# Shaping a minibinder to the helical surface of an Hpt domain

The surface covered by the binder belongs to an Hpt domain-containing protein from a Planctomycetales bacterium. It is largely helical, running from a leucine-rich patch, across a stretch of small residues bordered by a tyrosine, to an edge where a phenylalanine lies among charged side chains.

Target sequence: MKPTEDVLDREAALSAALHDPSLLSQLVGLFAGYYPGLLDDIRDAVSAQDSVQVRETVHRLKGAIGTFHSREAFQTARKLEAMAKDGELADAMLTYRQLAEQVLTLAAVLDHLVLELQSETANG

The starting design was a 63-residue minibinder that met this surface with two helices and its N-terminal loop.

Starting sequence: MITREILERLKAEQRKYLEEAKRNRRILEELGLPPDPSNEEGIESYEAALEFLEALYEMQARQ

All structures and effects on binding described here were computed, and none was measured. Each trial was made on the best design so far and compared with it.

## 1. L56->R

The binder's L56, in helix 2, rested against target L30. Binding after L56->R was predicted to be weaker, and leucine stayed. The complex could not be modelled reliably, leaving the arginine's contacts unknown, but a charged group probably suited this nonpolar neighbourhood poorly.

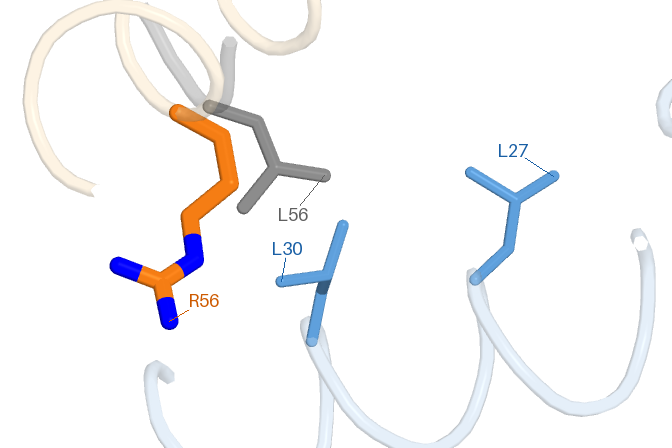
L56->R beside target L27 and L30, with the old side chain in gray, the new one in orange and target residues in blue. Throughout, dashed lines are the polar contacts of just the one model drawn; the description keeps to bonds found in a majority of the models.

## 2. L56->I

The same leucine, against target L30, was changed to its isomer. The L56->I mutant showed enhanced predicted binding and was carried forward. I56 kept target L30 and also reached Y34, while binder F52 gained target F31 and F68, and binder A55 met Y34. Branching nearer the backbone apparently improved local packing, outweighing a lost hydrogen bond between binder E13 and target S15.

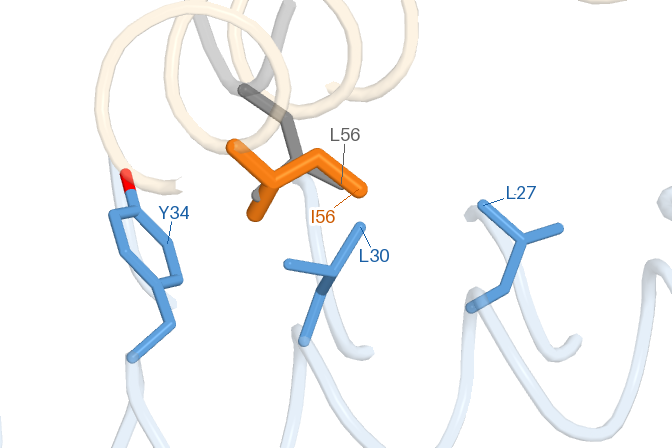
L56->I with target L27, L30 and Y34.

## 3. L10->V, A49->K and A55->S

In helix 1, binder L10 sat among target A17, L18, L23 and L27; in helix 2, A49 touched target T67 and A55 touched Y34. Following L10->V, A49->K and A55->S, the binder was predicted to bind far more weakly, and the changes were dropped. V10 reached only target L18, S55 lost Y34, and K49 lay against G66 and T67. Thinner hydrophobic packing was a plausible cause, although the bulky lysine may also have contributed.

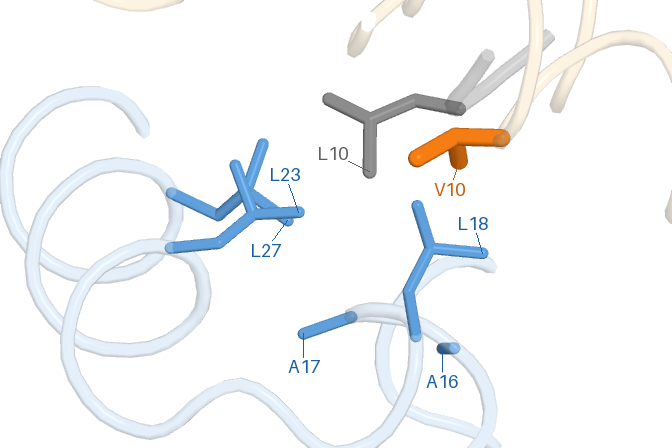
L10->V with target A16, A17, L18, L23 and L27.

## 4. E41->D, E44->A and E51->Y

Three glutamates of helix 2 were changed. E41 touched target F74 and formed a salt bridge with R78, E44 bridged target K62 and R78, and E51 hydrogen-bonded to target H59. Modelled binding after E41->D, E44->A and E51->Y was weaker, so the glutamates remained. D41 kept its salt bridge and Y51 turned to target R60, but A44 made no lasting contact. Losing the charge pairing of E44 may have been the main cost.

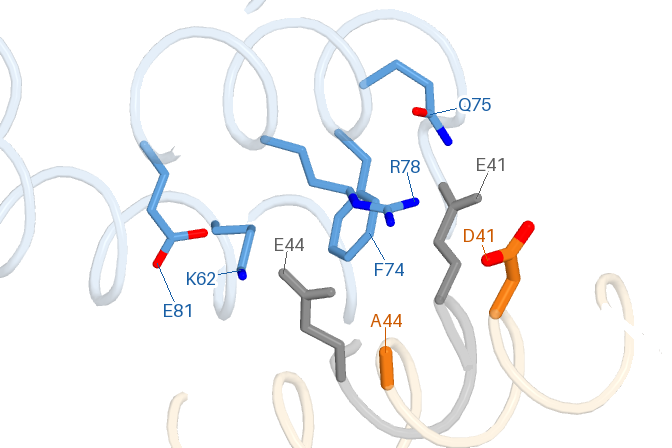
E44->A and E41->D with target K62, F74, Q75, R78 and E81.

## 5. E13->Q and I56->M

Binder E13, in helix 1, lay against target L18, and I56 against target L30 and Y34. In the mutant carrying E13->Q and I56->M, predicted binding was diminished, and neither change was kept. Q13 hydrogen-bonded to target S15, M56 exchanged target Y34 for L27, and binder F52 lost target F31 and F68. Flexible methionine seemed to undo the packing that isoleucine had brought.

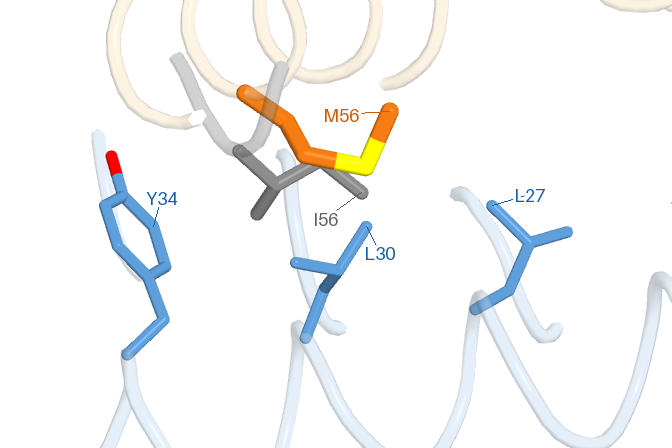
I56->M with target L27, L30 and Y34.

## 6. L10->F and E51->I

Binder L10 occupied the target's leucine patch, and E51 hydrogen-bonded to target H59. Following L10->F and E51->I, the binder was expected to bind more weakly, and the pair was discarded. F10 missed target L27, binder I2 lost target L23 and L27, and I51 found no stable partner. The rigid ring may have disturbed its neighbours, though the lost hydrogen bond could also explain the result.

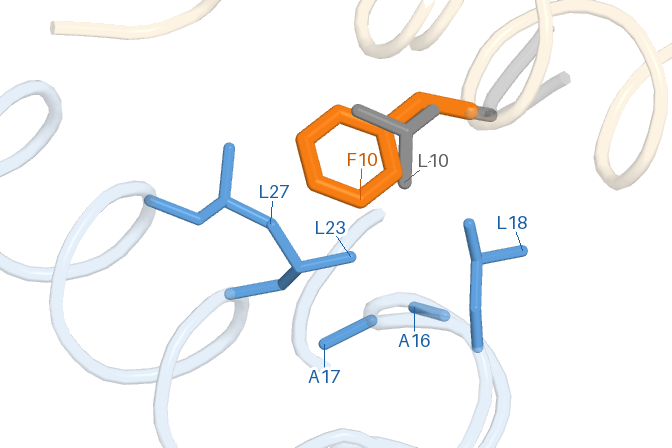
L10->F with target A16, A17, L18, L23 and L27.

## 7. E41->M and S45->A

Binder E41 and S45, a turn apart in helix 2, both touched target F74, and E41 also paired with R78. Computed binding after E41->M and S45->A was stronger, making this the best design so far. M41 lay along target R71, F74, Q75 and R78, A45 stayed on F74, and binder E13 regained its hydrogen bond to target S15. Nonpolar cover for the phenylalanine and the surrounding side-chain stems was probably worth more than the salt bridge.

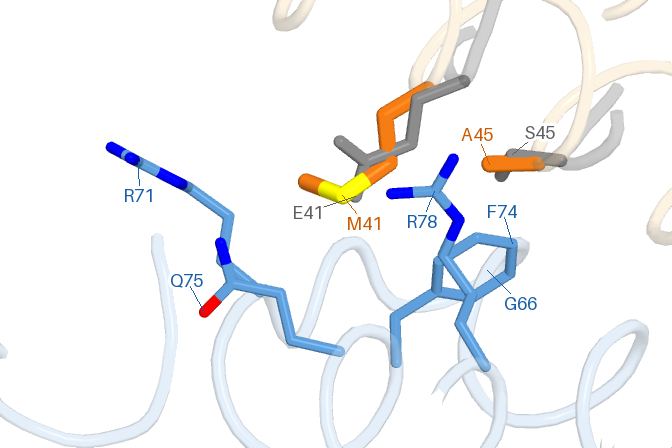
E41->M and S45->A with target G66, R71, F74, Q75 and R78.

## 8. F52->V

The ring of binder F52, in helix 2, covered target Y34, G63, A64 and T67. The F52->V mutant had greatly diminished predicted binding and was set aside. Valine no longer reached T67, and binder A55 lost target Y34. The target's small glycine and alanine likely leave a hollow that a ring fills much better than valine.

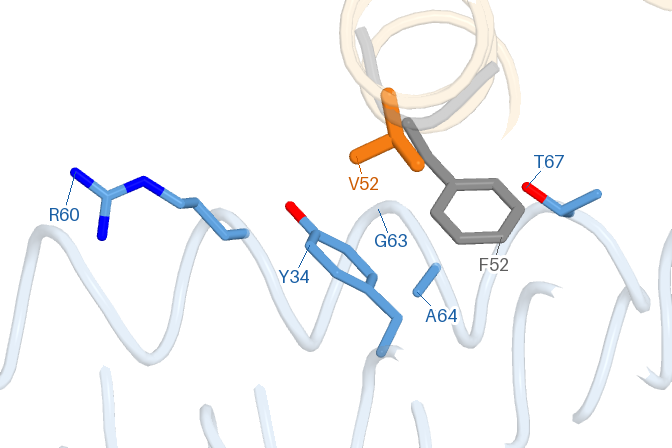
F52->V with target Y34, R60, G63, A64 and T67.

## 9. M41->P, E44->D and E51->K

Binder M41 covered the area around target F74, E44 bridged target K62 and R78, and E51 bonded to target H59. Following M41->P, E44->D and E51->K, the binder was predicted to bind more weakly, and none was retained. P41 touched only R78, while D44 kept the salt bridges with less packing and K51 kept the hydrogen bond. Lost packing, perhaps with helix strain from proline, was the likely cost.

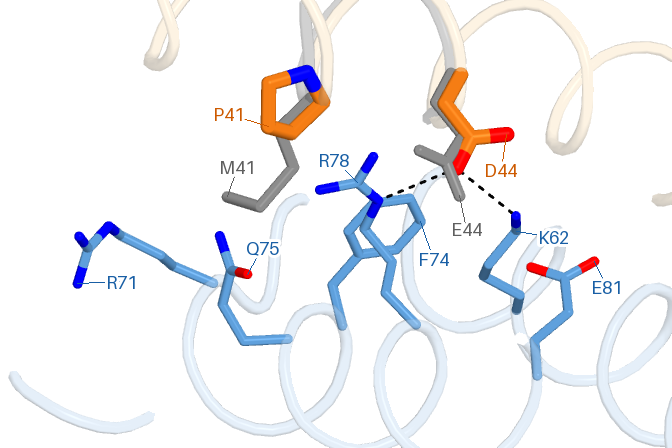
E44->D and M41->P with target K62, R71, F74, Q75, R78 and E81.

## 10. Y17->I, E44->D and A55->S

Binder Y17, in helix 1, hydrogen-bonded to target S15; E44 lay along target K62, F74 and R78; and A55 touched target Y34. Binding after Y17->I, E44->D and A55->S was modelled as weaker, and the set was dropped. I17 had no steady partner, D44 kept its salt bridges but packed only against F74, and S55 merely grazed Y34, which binder I56 lost. Several small losses probably added up.

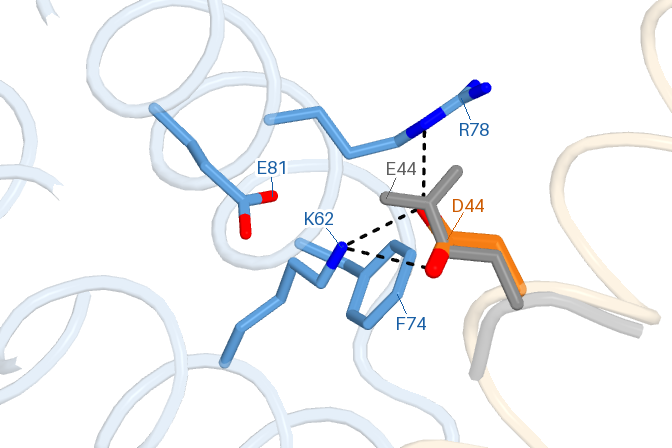
E44->D with target K62, F74, R78 and E81.

## 11. I2->G, M41->Y and A48->L

I2, in the binder's opening loop, touched target L23, L27 and L30. In helix 2, M41 covered target F74 and its neighbours, while A48 only brushed target H59, K62 and G63. With I2->G, M41->Y and A48->L, the mutant's predicted binding was sharply diminished, and it was abandoned. No dependable bound arrangement emerged, so contacts could not explain the result. Removing the loop's hydrophobic anchor or crowding helix 2 might have been responsible.

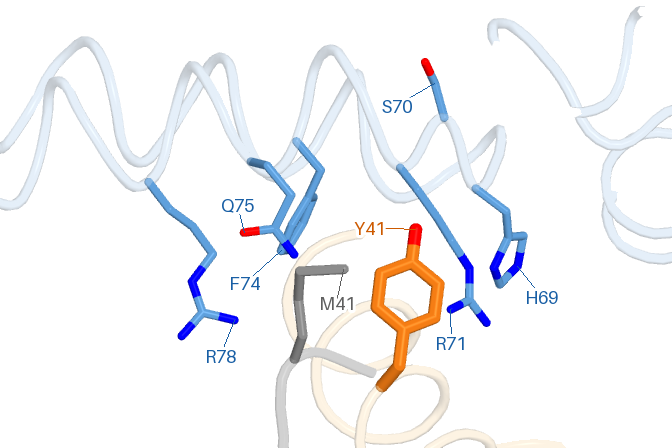
M41->Y with target H69, S70, R71, F74, Q75 and R78.

## 12. L10->M and M59->F

Binder L10 touched target A17, L18, L23 and L27, and M59, late in helix 2, touched target L30 and Y34. Following L10->M and M59->F, the binder was predicted to bind more strongly, and both were adopted. M10 kept the target leucines, and F59 settled against target G33 and Y34. Contacts elsewhere were both gained and lost. An aromatic ring may fit well over glycine and beside tyrosine, but its effect was not separated from that of M10.

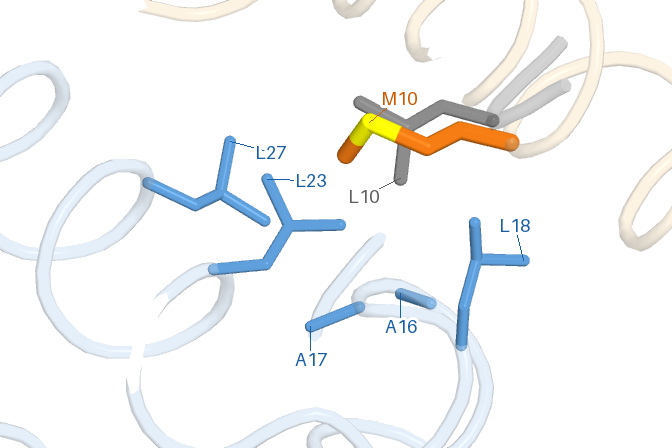
L10->M with target A16, A17, L18, L23 and L27.

## 13. I6->E and A49->S

Binder I6, in helix 1, touched target L23, and A49 touched target T67. Predicted binding after I6->E and A49->S was about the same, so the best design so far stood. S49 added a hydrogen bond to T67, while E6 kept L23 but brought its negative charge near target D20. The two effects may have cancelled, or both may have been small.

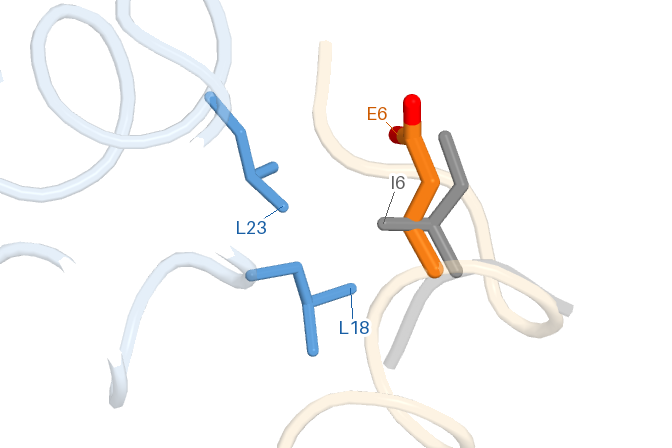
I6->E with target L18 and L23.

## 14. G42->L and L53->F

In binder helix 2, G42 had no consistent target contact and L53 scarcely reached target L27. The mutant with G42->L and L53->F had roughly preserved computed binding and was not taken forward. L42 only skimmed target H69, whereas F53 met target A16, L27 and T67. The added contacts did not explain the lack of improvement.

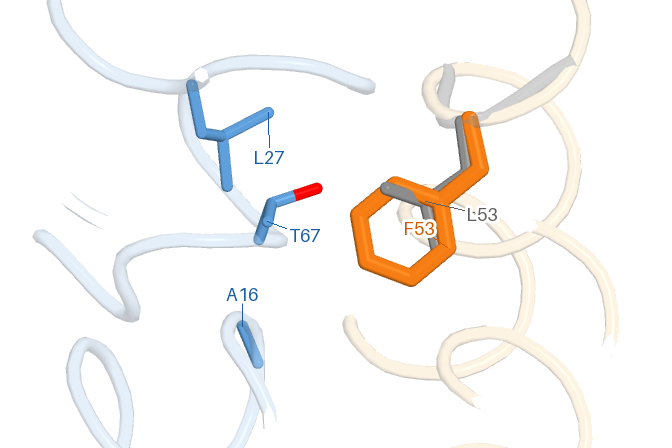
L53->F with target A16, L27 and T67.

## 15. I6->V, E13->F and Y46->R

Binder I6 touched target L23, E13 hydrogen-bonded to target S15, and Y46, in helix 2, leaned on target H69. Following I6->V, E13->F and Y46->R, the binder was expected to bind about as strongly as before, and the changes were left out. V6 kept L23, F13 lay against S15 and L18, and R46 hardly reached H69. These positions seemed tolerant, although gains could have masked losses.

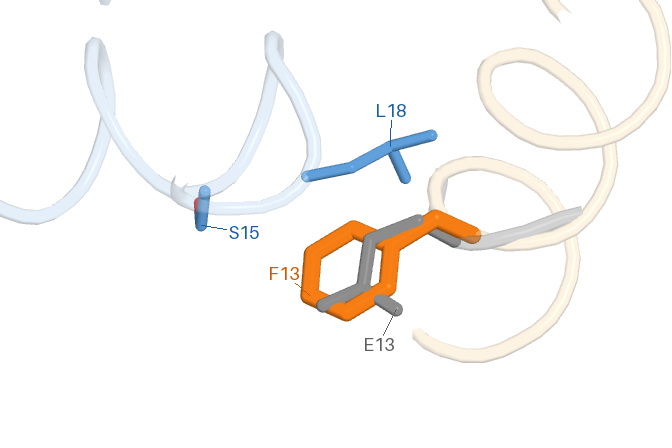
E13->F with target S15 and L18.

## 16. A55->W

By this point, binder A55 made only glancing contact with target Y34. Binding after A55->W was predicted to be far weaker, and alanine stayed. Tryptophan did rest against Y34, so the contacts alone did not account for the drop. Its bulk may have been hard to accommodate where binder F52, I56 and F59 already surrounded that tyrosine.

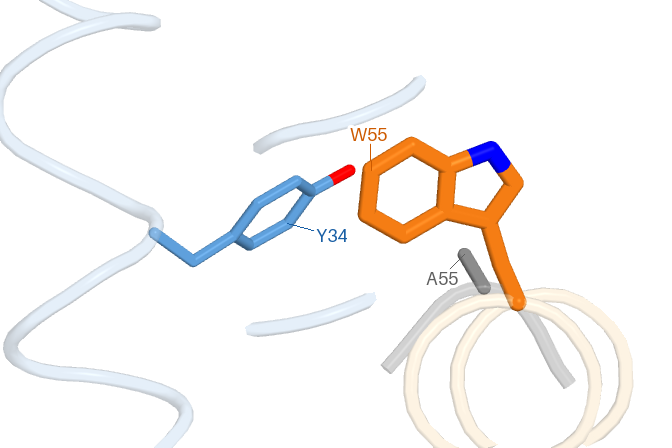
A55->W with target Y34.

## 17. Q14->F, Y17->W and A49->S

In helix 1, binder Q14 brushed target A16 and Y17 hydrogen-bonded to target S15; in helix 2, A49 touched target T67. The mutant combining Q14->F, Y17->W and A49->S showed enhanced predicted binding and became the best design so far. F14 covered A16 and T67, W17 lay against target S15 and H69, and S49 hydrogen-bonded to the side chain and backbone of T67. The rings may have added packing while sheltering the serine's bonds, though no change was tested alone.

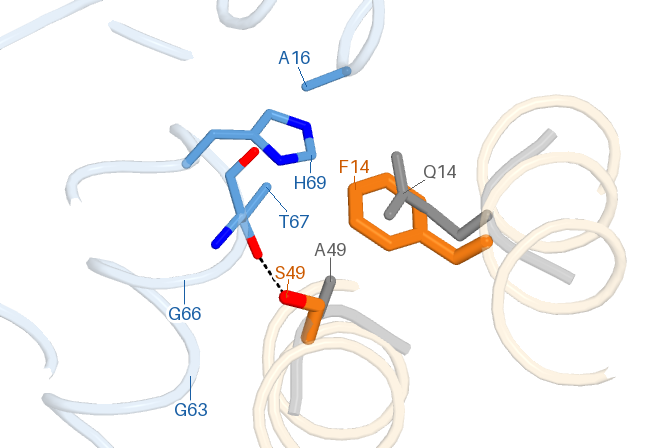
A49->S and Q14->F with target A16, G63, G66, T67 and H69.

## 18. E44->R and F52->I

Binder E44 paired with target K62 and R78, close to E81, and F52 spanned target Y34, G63, A64 and T67. Following E44->R and F52->I, the binder was predicted to bind far more weakly, and both were rejected. It could not be placed on the target with confidence. A positive charge beside basic residues and the loss of the central ring were both plausible causes.

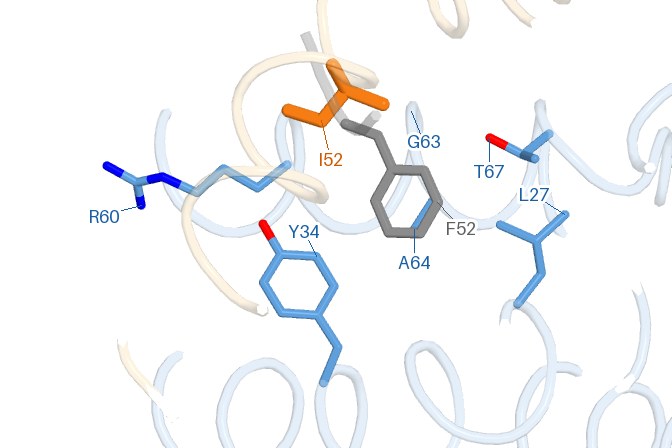
F52->I with target L27, Y34, R60, G63, A64 and T67.

## 19. A48->L

Binder A48 lay just within reach of target H59, K62 and G63. Modelled binding after A48->L was about the same, and alanine was retained. L48 pressed against target H59, K62 and F74, but binder E44 lost its packing against K62 and R78, suggesting an even trade. This tolerance hinted that the drop in trial 11 owed more to I2->G or M41->Y, although the surrounding design had since changed.

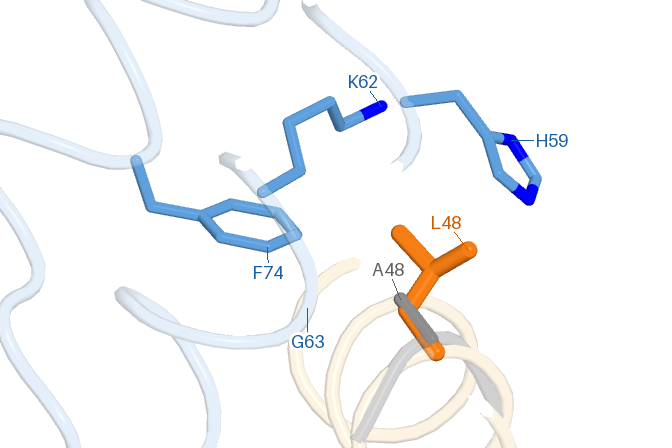
A48->L with target H59, K62, G63 and F74.

## The resulting design and what the target favors

The best design overall came from trial 17 and carried L10->M, Q14->F, Y17->W, E41->M, S45->A, A49->S, L56->I and M59->F. Its predicted binding was far better than that of the starting design, and its interface was modelled with confidence.

Final sequence: MITREILERMKAEFRKWLEEAKRNRRILEELGLPPDPSNEMGIEAYEASLEFLEAIYEFQARQ

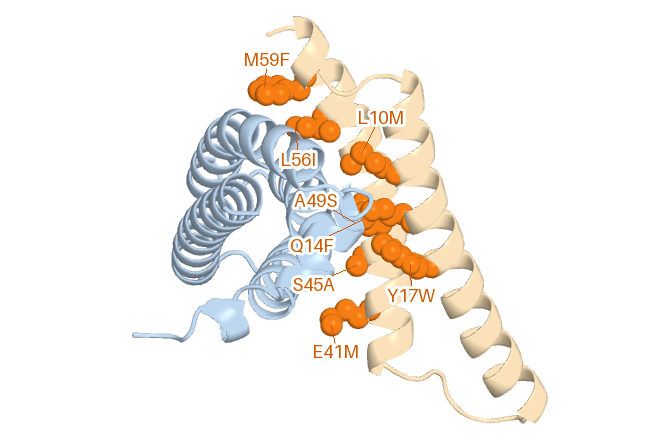
The whole final complex, with the target in pale blue, the binder in pale orange and side chains that differ from the start as orange spheres.

The predictions favored a closely fitted hydrophobic centre, and single changes gave the clearest evidence for it. Binder position 52 did best with phenylalanine over target G63 and A64, and position 56 with isoleucine against target L30 and Y34. At neighbouring position 55, alanine was much preferred to tryptophan.

The remaining preferences came from grouped changes and were less certain. On the target's leucine patch, the predictions favored keeping binder I2 and a leucine or methionine at position 10. They favored aromatic rings at binder positions 14, 17 and 59, and a small residue at 49, where serine could hydrogen-bond to target T67. Around target F74, they favored methionine at binder position 41 and alanine at 45, with glutamate at 44 to pair with target K62 and R78. Glutamate also remained at binder position 51, facing target H59.

The changes to avoid, on these predictions, were a smaller branched residue at binder position 52, arginine at 56 and great bulk at 55, and, more tentatively, trimming the hydrophobic side chains at 2 and 10 or shortening, neutralizing or reversing the acid at 44. Added contact at positions 48 and 53 brought no clear predicted gain, so fit at the main anchors appeared to matter more than covering extra surface.